Engineer: How does an antibody grip a site made mostly of loops, where hydrophobic side chains and exposed backbone lie among charges of both signs? The target is a thioredoxin family protein from Thermoleophilia.

Target sequence: MSAAPITARRRQLHTSTSVANGRRCRCRRTGQMTEMRIELLYFEGCPGYERVLPALRAAVRAAGVDDDVELRAVETVADAEECRFLGSPTIRIDGQDVEPGAAARSDFGLKCRLYRDAEGATSQPSEKLIRDALARAAGRR

Starting Fv: VH: EVKLQESGGGLVQPGGSLKLSCATSGFTISSYIMYWVRQTPEKRLEWVAYILKSRGPTYYPDTVKGRFTISRDNAKNTLYLQMSRLKSEDTAMYYCARVDYDEFIDYWGQGTTVTVSS VL: DIVLTQSPSSLSASLGDTITITCHASQNILDLLSWYQQKPGNIPKLLIYKASNLYTGVPSRFSGSGSGTGFTLTISSLQPEDIATYYCQQFFSLPYTFGGGTKLEIK

In silico complex, binder last:
Amino acid sequence: MSAAPITARRRQLHTSTSVANGRRCRCRRTGQMTEMRIELLYFEGCPGYERVLPALRAAVRAAGVDDDVELRAVETVADAEECRFLGSPTIRIDGQDVEPGAAARSDFGLKCRLYRDAEGATSQPSEKLIRDALARAAGRR
Amino acid sequence: EVKLQESGGGLVQPGGSLKLSCATSGFTISSYIMYWVRQTPEKRLEWVAYILKSRGPTYYPDTVKGRFTISRDNAKNTLYLQMSRLKSEDTAMYYCARVDYDEFIDYWGQGTTVTVSS
Amino acid sequence: DIVLTQSPSSLSASLGDTITITCHASQNILDLLSWYQQKPGNIPKLLIYKASNLYTGVPSRFSGSGSGTGFTLTISSLQPEDIATYYCQQFFSLPYTFGGGTKLEIK
């Protein structure tokens, strides 16, 4: 089947809207300087993001940030490439990945994400990665 | 009790079409990632279709893309595989399968045989 | 696509032996690998998930290890009911590929 760009299979038609135009994954900053934009991008095939979400919310609260976490599904290879999605989960703060050096990577896809640290590869971002990214975003304000 | 039962297999000529069904019970089909996996006569396992949760997108390997379509009917708790332009290499036992949250197939159906032969 | 290469493709062993089967991934897949057993005439069933976790009801003589690119399934104290073909599968990246299988026979 040459897939129609419209993947009619969405979780809820009346409430989830971005799928129709293939731009579910927006990867640019807003013009709003006073709000911190916190995004958790995920692929349902790698569901570990559900365990990350509470930790991310806790870190956001601990950083004194009132803004909520925006969940964004990545559902197609085209969306993954357009959004520069390095795998699930991906966390962005004001459009910037929490992992230093991520901007140079190009291993985009519908996949789980490799996070590397001194102790090896893992599928989860560390609390330190998240805290440091929140601090950098706060310093730019 | 989780159960999966395939049906709709049979003998077809090259170029023919079949629609497989997988009747499920004991769970809500839209809450799970669902697969069609085939086992060739050489006993190799090959993924042929994949559907994400709820209204999830569908995915296919290049060997069947454009010829096979996975779908589901949530009201009937049934998964489907529409196969068209069948080739001899599509001869296999076809399983439907449920993927657990922790990323493994936890339940397989009993399988239905598709034979593509002149 | 991620290629999973199983070794050996077949083996023959004696009751009571300990045997190992390997699965090599063409790229890092973390621990996102499962092992399935398919006895003759039966459907596949899950043995091990996330490289090393024993699925409910699987005897403790089965164990799994590995991460990254190299994975091992070990069966100790081989029993007659262990006659089967064993498959690995990765869940790291679509498409979720299978290994070619390892056929185990008891001599």

Analyst: It has to match shape and charge together. Every structure and outcome here is computed, so statements about binding are predictions rather than measurements. H: and L: mark the antibody's heavy and light chains, target residues have no prefix, and numbering is sequential along each chain.

Engineer: What happens with L:L30M, in CDR-L1?

Analyst: The leucine rests against L114, A121, T122 and S123. With methionine, computed binding goes down sharply, and the model cannot place the antibody reliably. A longer, unbranched chain may fit this patch poorly.

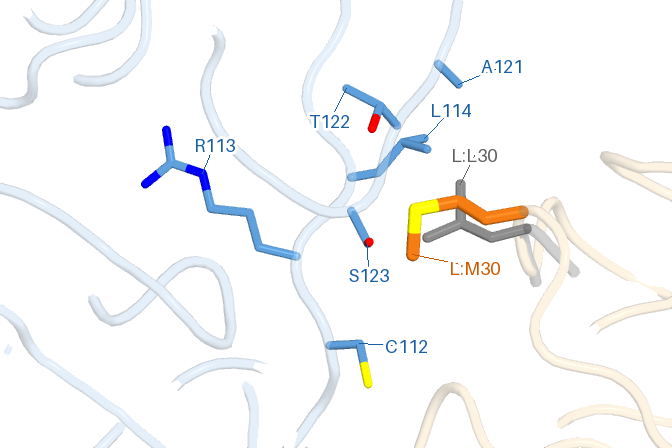
L:L30M beside target L114 and A121 to S123, with the old side chain gray, the new one orange and target residues blue. Dashes in these pictures mark polar contacts in a single prediction; the discussion ignores those that don't recur across predictions.

Engineer: And H:Y59I, in CDR-H2?

Analyst: The tyrosine hydrogen-bonds to the E75 backbone and touches L110. The variant ranks about level, so the parent sequence stays. Isoleucine keeps only L110, and the pose shifts: H:L52 and H:K53 gain packing on E75 and E44, while the H:D102 salt bridge to R51 and the contact between L:F92 and K111 disappear. Gains and losses may cancel.

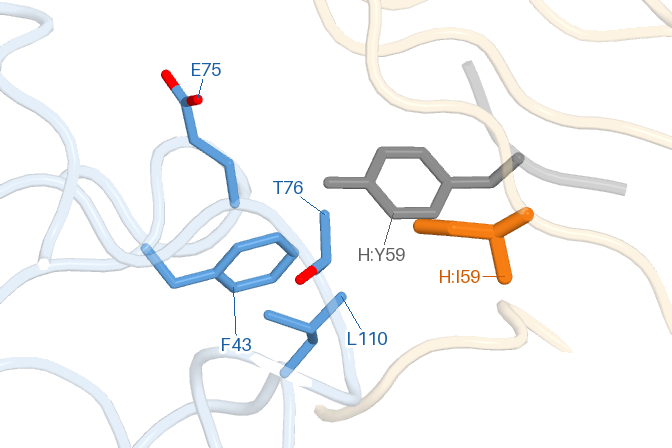
H:Y59I with target F43, E75 and L110.

Engineer: What about H:L52N/H:Y101V/L:L94F?

Analyst: H:L52 touches E44. H:Y101 lies against P47 and E50, hydrogen-bonding to the former's backbone and to the latter. L:L94 contacts F43 and L110, with a backbone hydrogen bond to L110. This variant scores far below the parent sequence and has no dependable pose. The three changes cannot be separated here.

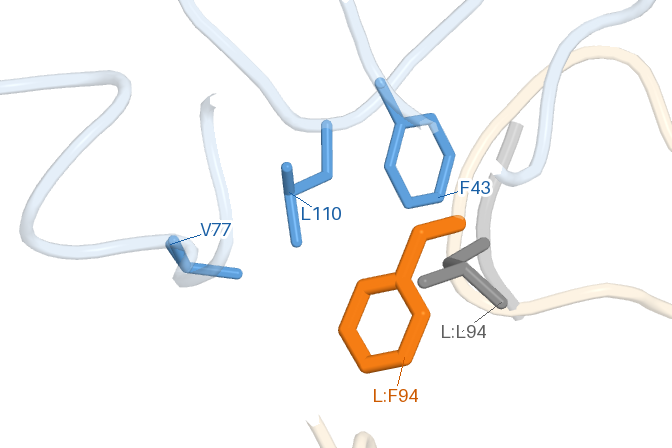
L:L94F with target F43, V77 and L110.

Engineer: How does H:R55Y fare?

Analyst: This CDR-H2 arginine has no lasting target contact, yet the variant ranks worse. Tyrosine finds no partner either, while the H:D102 bridge to R51 and the L:F92 contact with K111 are lost. The effect may be indirect.

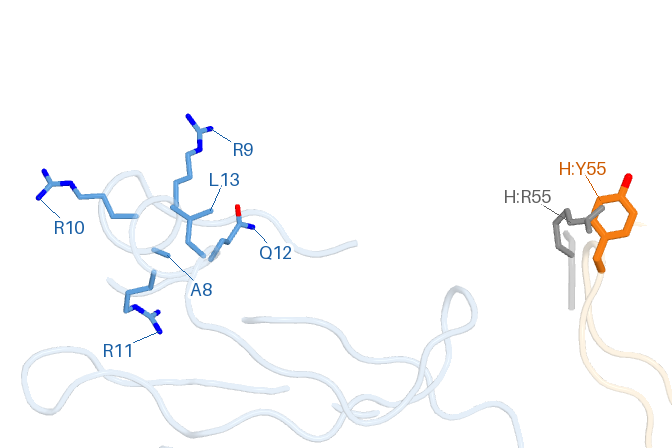
H:R55Y with target residues A8 to L13.

Engineer: Take H:G56D/H:P57T/L:S93Q.

Analyst: H:G56 makes no stable contact, H:P57 touches E75, and L:S93 touches K111. The combination is far inferior by the score, with no trustworthy pose. Replacing glycine and proline could reshape CDR-H2, but no single change can be blamed.

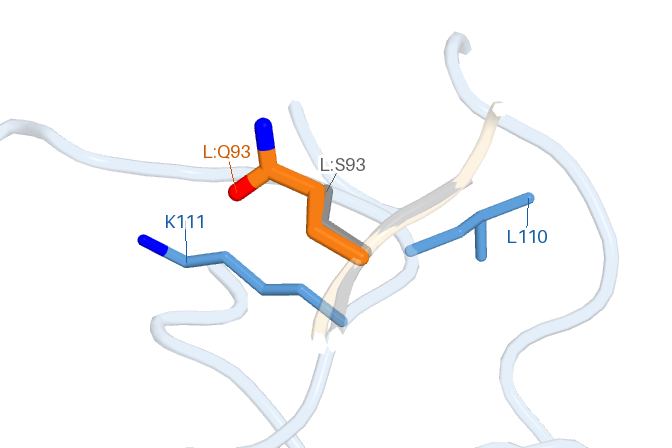
L:S93Q with target L110 and K111.

Engineer: What does H:P57I/H:D102E/L:Y96R do?

Analyst: H:P57 sits on E75, H:D102 pairs with R51, and L:Y96 only grazes F43 and G45. The variant ranks higher and becomes the parent sequence. Isoleucine keeps the E75 contact, glutamate keeps the salt bridge, and arginine hydrogen-bonds to the G45 backbone. In the shifted pose, L:F91 gains packing on P47 as H:Y101 loses it. The new hydrogen bond plausibly helps, but the credit belongs to the set.

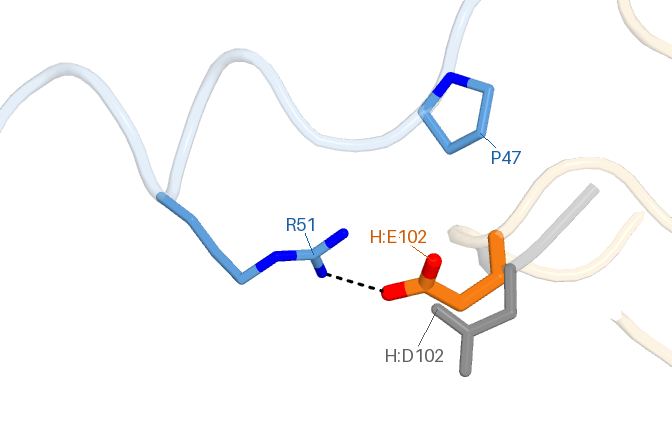
H:D102E with target P47 and R51.

Engineer: Now L:L30F?

Analyst: Leucine still covers L114 and A121 to S123. Phenylalanine ranks far lower and leaves the pose uncertain. Taken with methionine, this suggests that hydrophobicity alone is not enough here, and that shape matters.

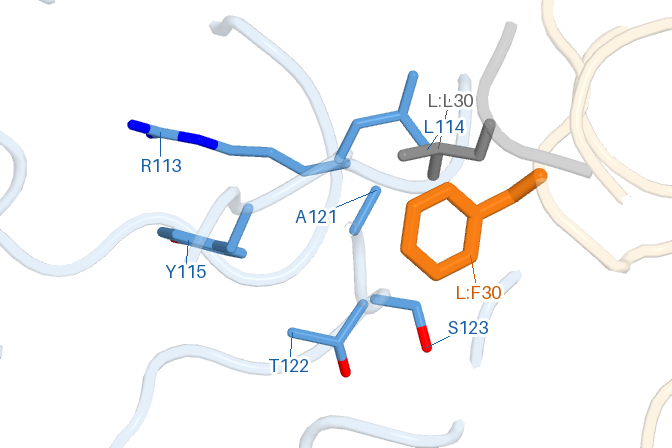
L:L30F with target R113 to Y115 and A121 to S123.

Engineer: And H:Y101D, in CDR-H3?

Analyst: By now the tyrosine only brushes P47. Computed binding goes up, and the change is carried forward. Aspartate brushes P47 too, so contacts do not explain the gain. Extra negative charge may suit a loop that faces R51.

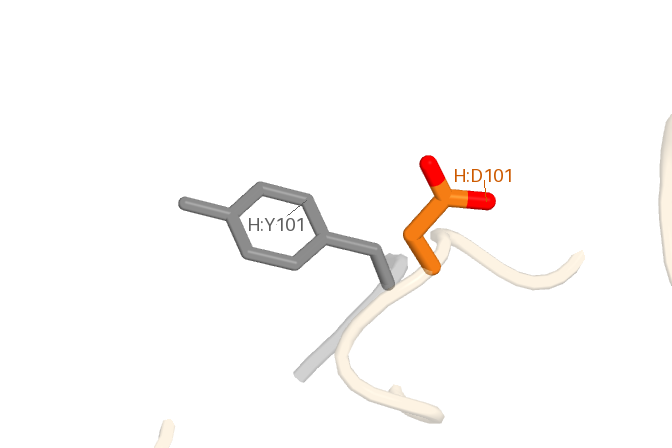
H:Y101D, with no target residue close enough to be drawn.

Engineer: What about L:L94F alone?

Analyst: This CDR-L3 leucine contacts F43 and L110 and shares a backbone hydrogen bond with L110. The variant scores far below the parent sequence. Phenylalanine retains all those interactions, so they offer no explanation, though the ring may be too bulky. This change could also have hurt the earlier triple variant that contained it.

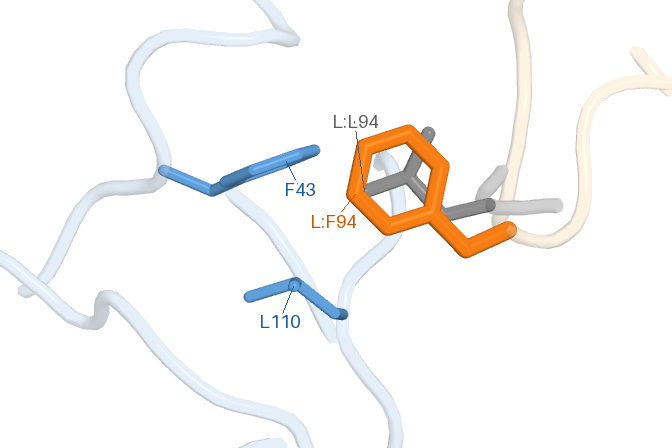
L:L94F with target F43 and L110.

Engineer: How does L:L30I compare?

Analyst: Against leucine on L114 and A121 to S123, computed binding is essentially unchanged, and the parent sequence stays. Isoleucine holds L114, T122 and S123 but misses A121, and L:F92 loses L114. The patch seems to accept a compact, branched aliphatic side chain.

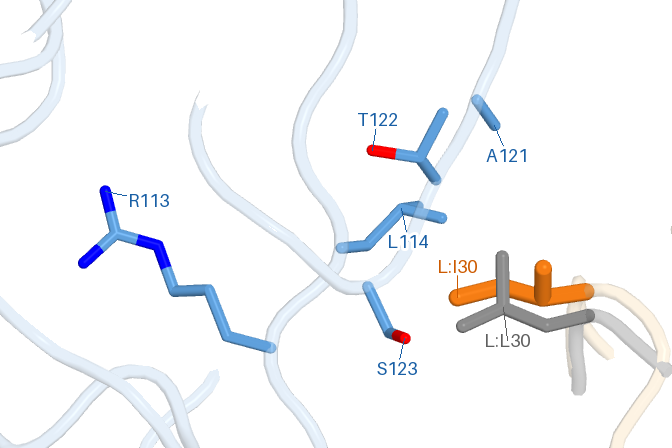
L:L30I with target R113, L114 and A121 to S123.

Engineer: Consider H:Y59K/L:L30E/L:L94I.

Analyst: H:Y59 now touches F43, E75 and L110 and bonds to the E75 backbone. L:L30 covers its usual patch, and L:L94 holds F43 and L110. The variant ranks far worse, without a reliable pose. Putting two charges into largely nonpolar contacts is probably costly, though none of these changes is isolated.

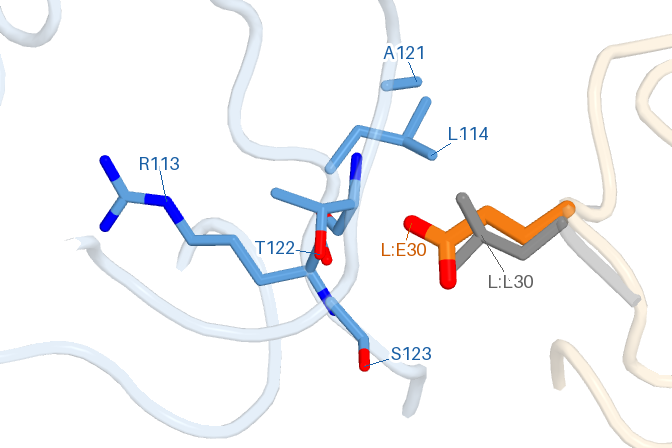
L:L30E with target R113, L114 and A121 to S123, the variant overlaid on the parent sequence's pose.

Engineer: What happens with H:I33D, in CDR-H1?

Analyst: The isoleucine makes only glancing contact with E44. Aspartate is superior by the score and joins the parent sequence. It has no steady target contact itself, but H:Y50 now meets G45 and H:E102 meets P47. The smaller side chain may let its neighbors settle closer.

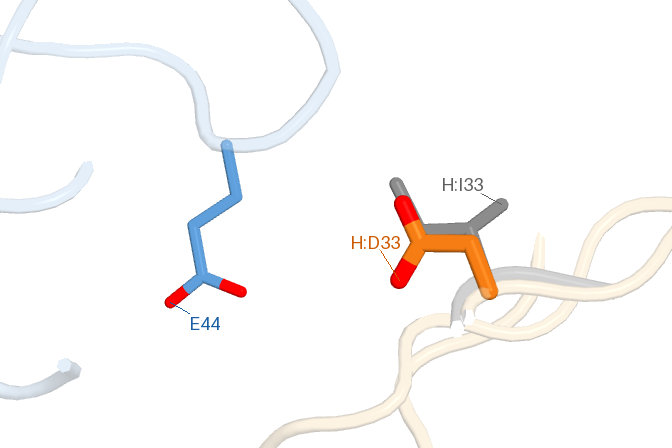
H:I33D with target E44.

Engineer: And H:R55Y on this background?

Analyst: Here the arginine forms a salt bridge with E75. The variant ranks lower, and tyrosine holds no stable contact. Losing the charge pair probably contributes, but cannot be the whole reason, since the same change also ranks worse where that bridge is absent.

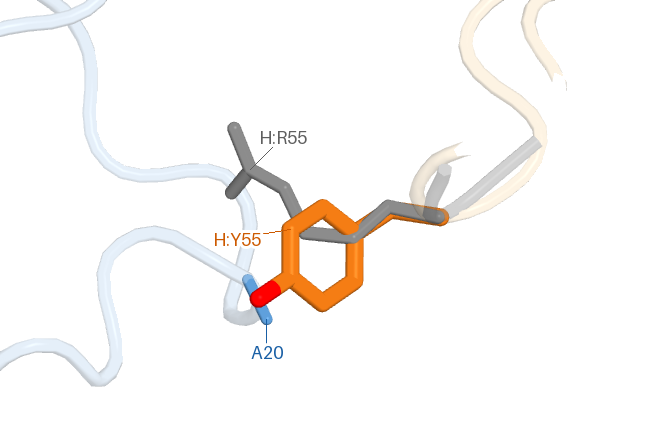
H:R55Y with target A20, the old binder overlaid on the new pose.

Engineer: What about L:R96F?

Analyst: The arginine hydrogen-bonds to the G45 backbone. Computed binding goes down steeply, and no convincing pose emerges. Phenylalanine has no side-chain donor to offer that backbone. This supports a role for arginine on this background, although the starting design docks with tyrosine there.

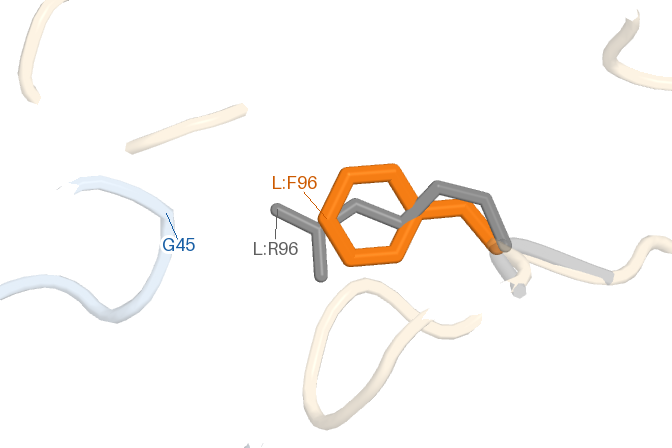
L:R96F with target G45, the variant overlaid on the parent sequence's pose.

Engineer: Where does that leave the design?

Analyst: The best design carries H:I33D/H:P57I/H:Y101D/H:D102E/L:Y96R. It scores far above the start, and its predicted interface is confident.

Final Fv: VH: EVKLQESGGGLVQPGGSLKLSCATSGFTISSYDMYWVRQTPEKRLEWVAYILKSRGITYYPDTVKGRFTISRDNAKNTLYLQMSRLKSEDTAMYYCARVDDEEFIDYWGQGTTVTVSS VL: DIVLTQSPSSLSASLGDTITITCHASQNILDLLSWYQQKPGNIPKLLIYKASNLYTGVPSRFSGSGSGTGFTLTISSLQPEDIATYYCQQFFSLPRTFGGGTKLEIK

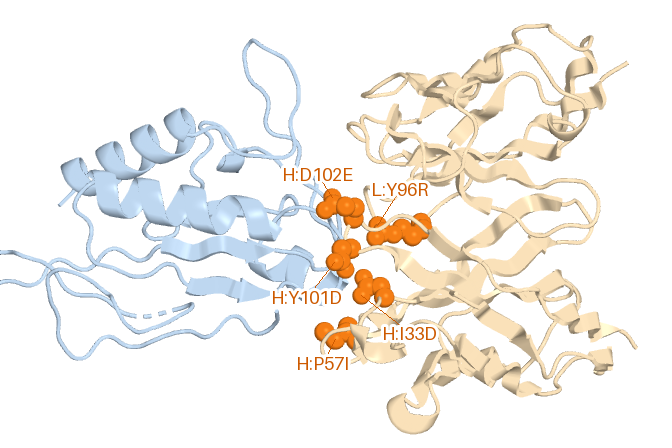
The whole final complex, with the target pale blue, the binder pale orange and side chains that differ from the start as orange spheres.

Engineer: So what does this target want from a binder?

Analyst: The predictions favor closely fitted nonpolar contacts on the light chain: leucine or isoleucine at L:30 against L114 and T122, and leucine at L:94 against F43 and L110. Backbone hydrogen bonds from L:F92 to C112 and L:L94 to L110 anchor CDR-L3, and arginine at L:96 adds one to G45.

On the heavy chain, they favor an acid at H:102 facing R51 and arginine at H:55 facing E75. H:I57 and H:Y59 also lie against E75, though isoleucine is tolerated at H:59 in the starting design. Aspartate is preferred at H:33 and H:101, apparently for indirect reasons.

The changes to avoid are methionine or phenylalanine at L:30, phenylalanine at L:94 or L:96, and tyrosine at H:55. Charges at L:30 and H:59 are suspect, but only on the evidence of a combined variant.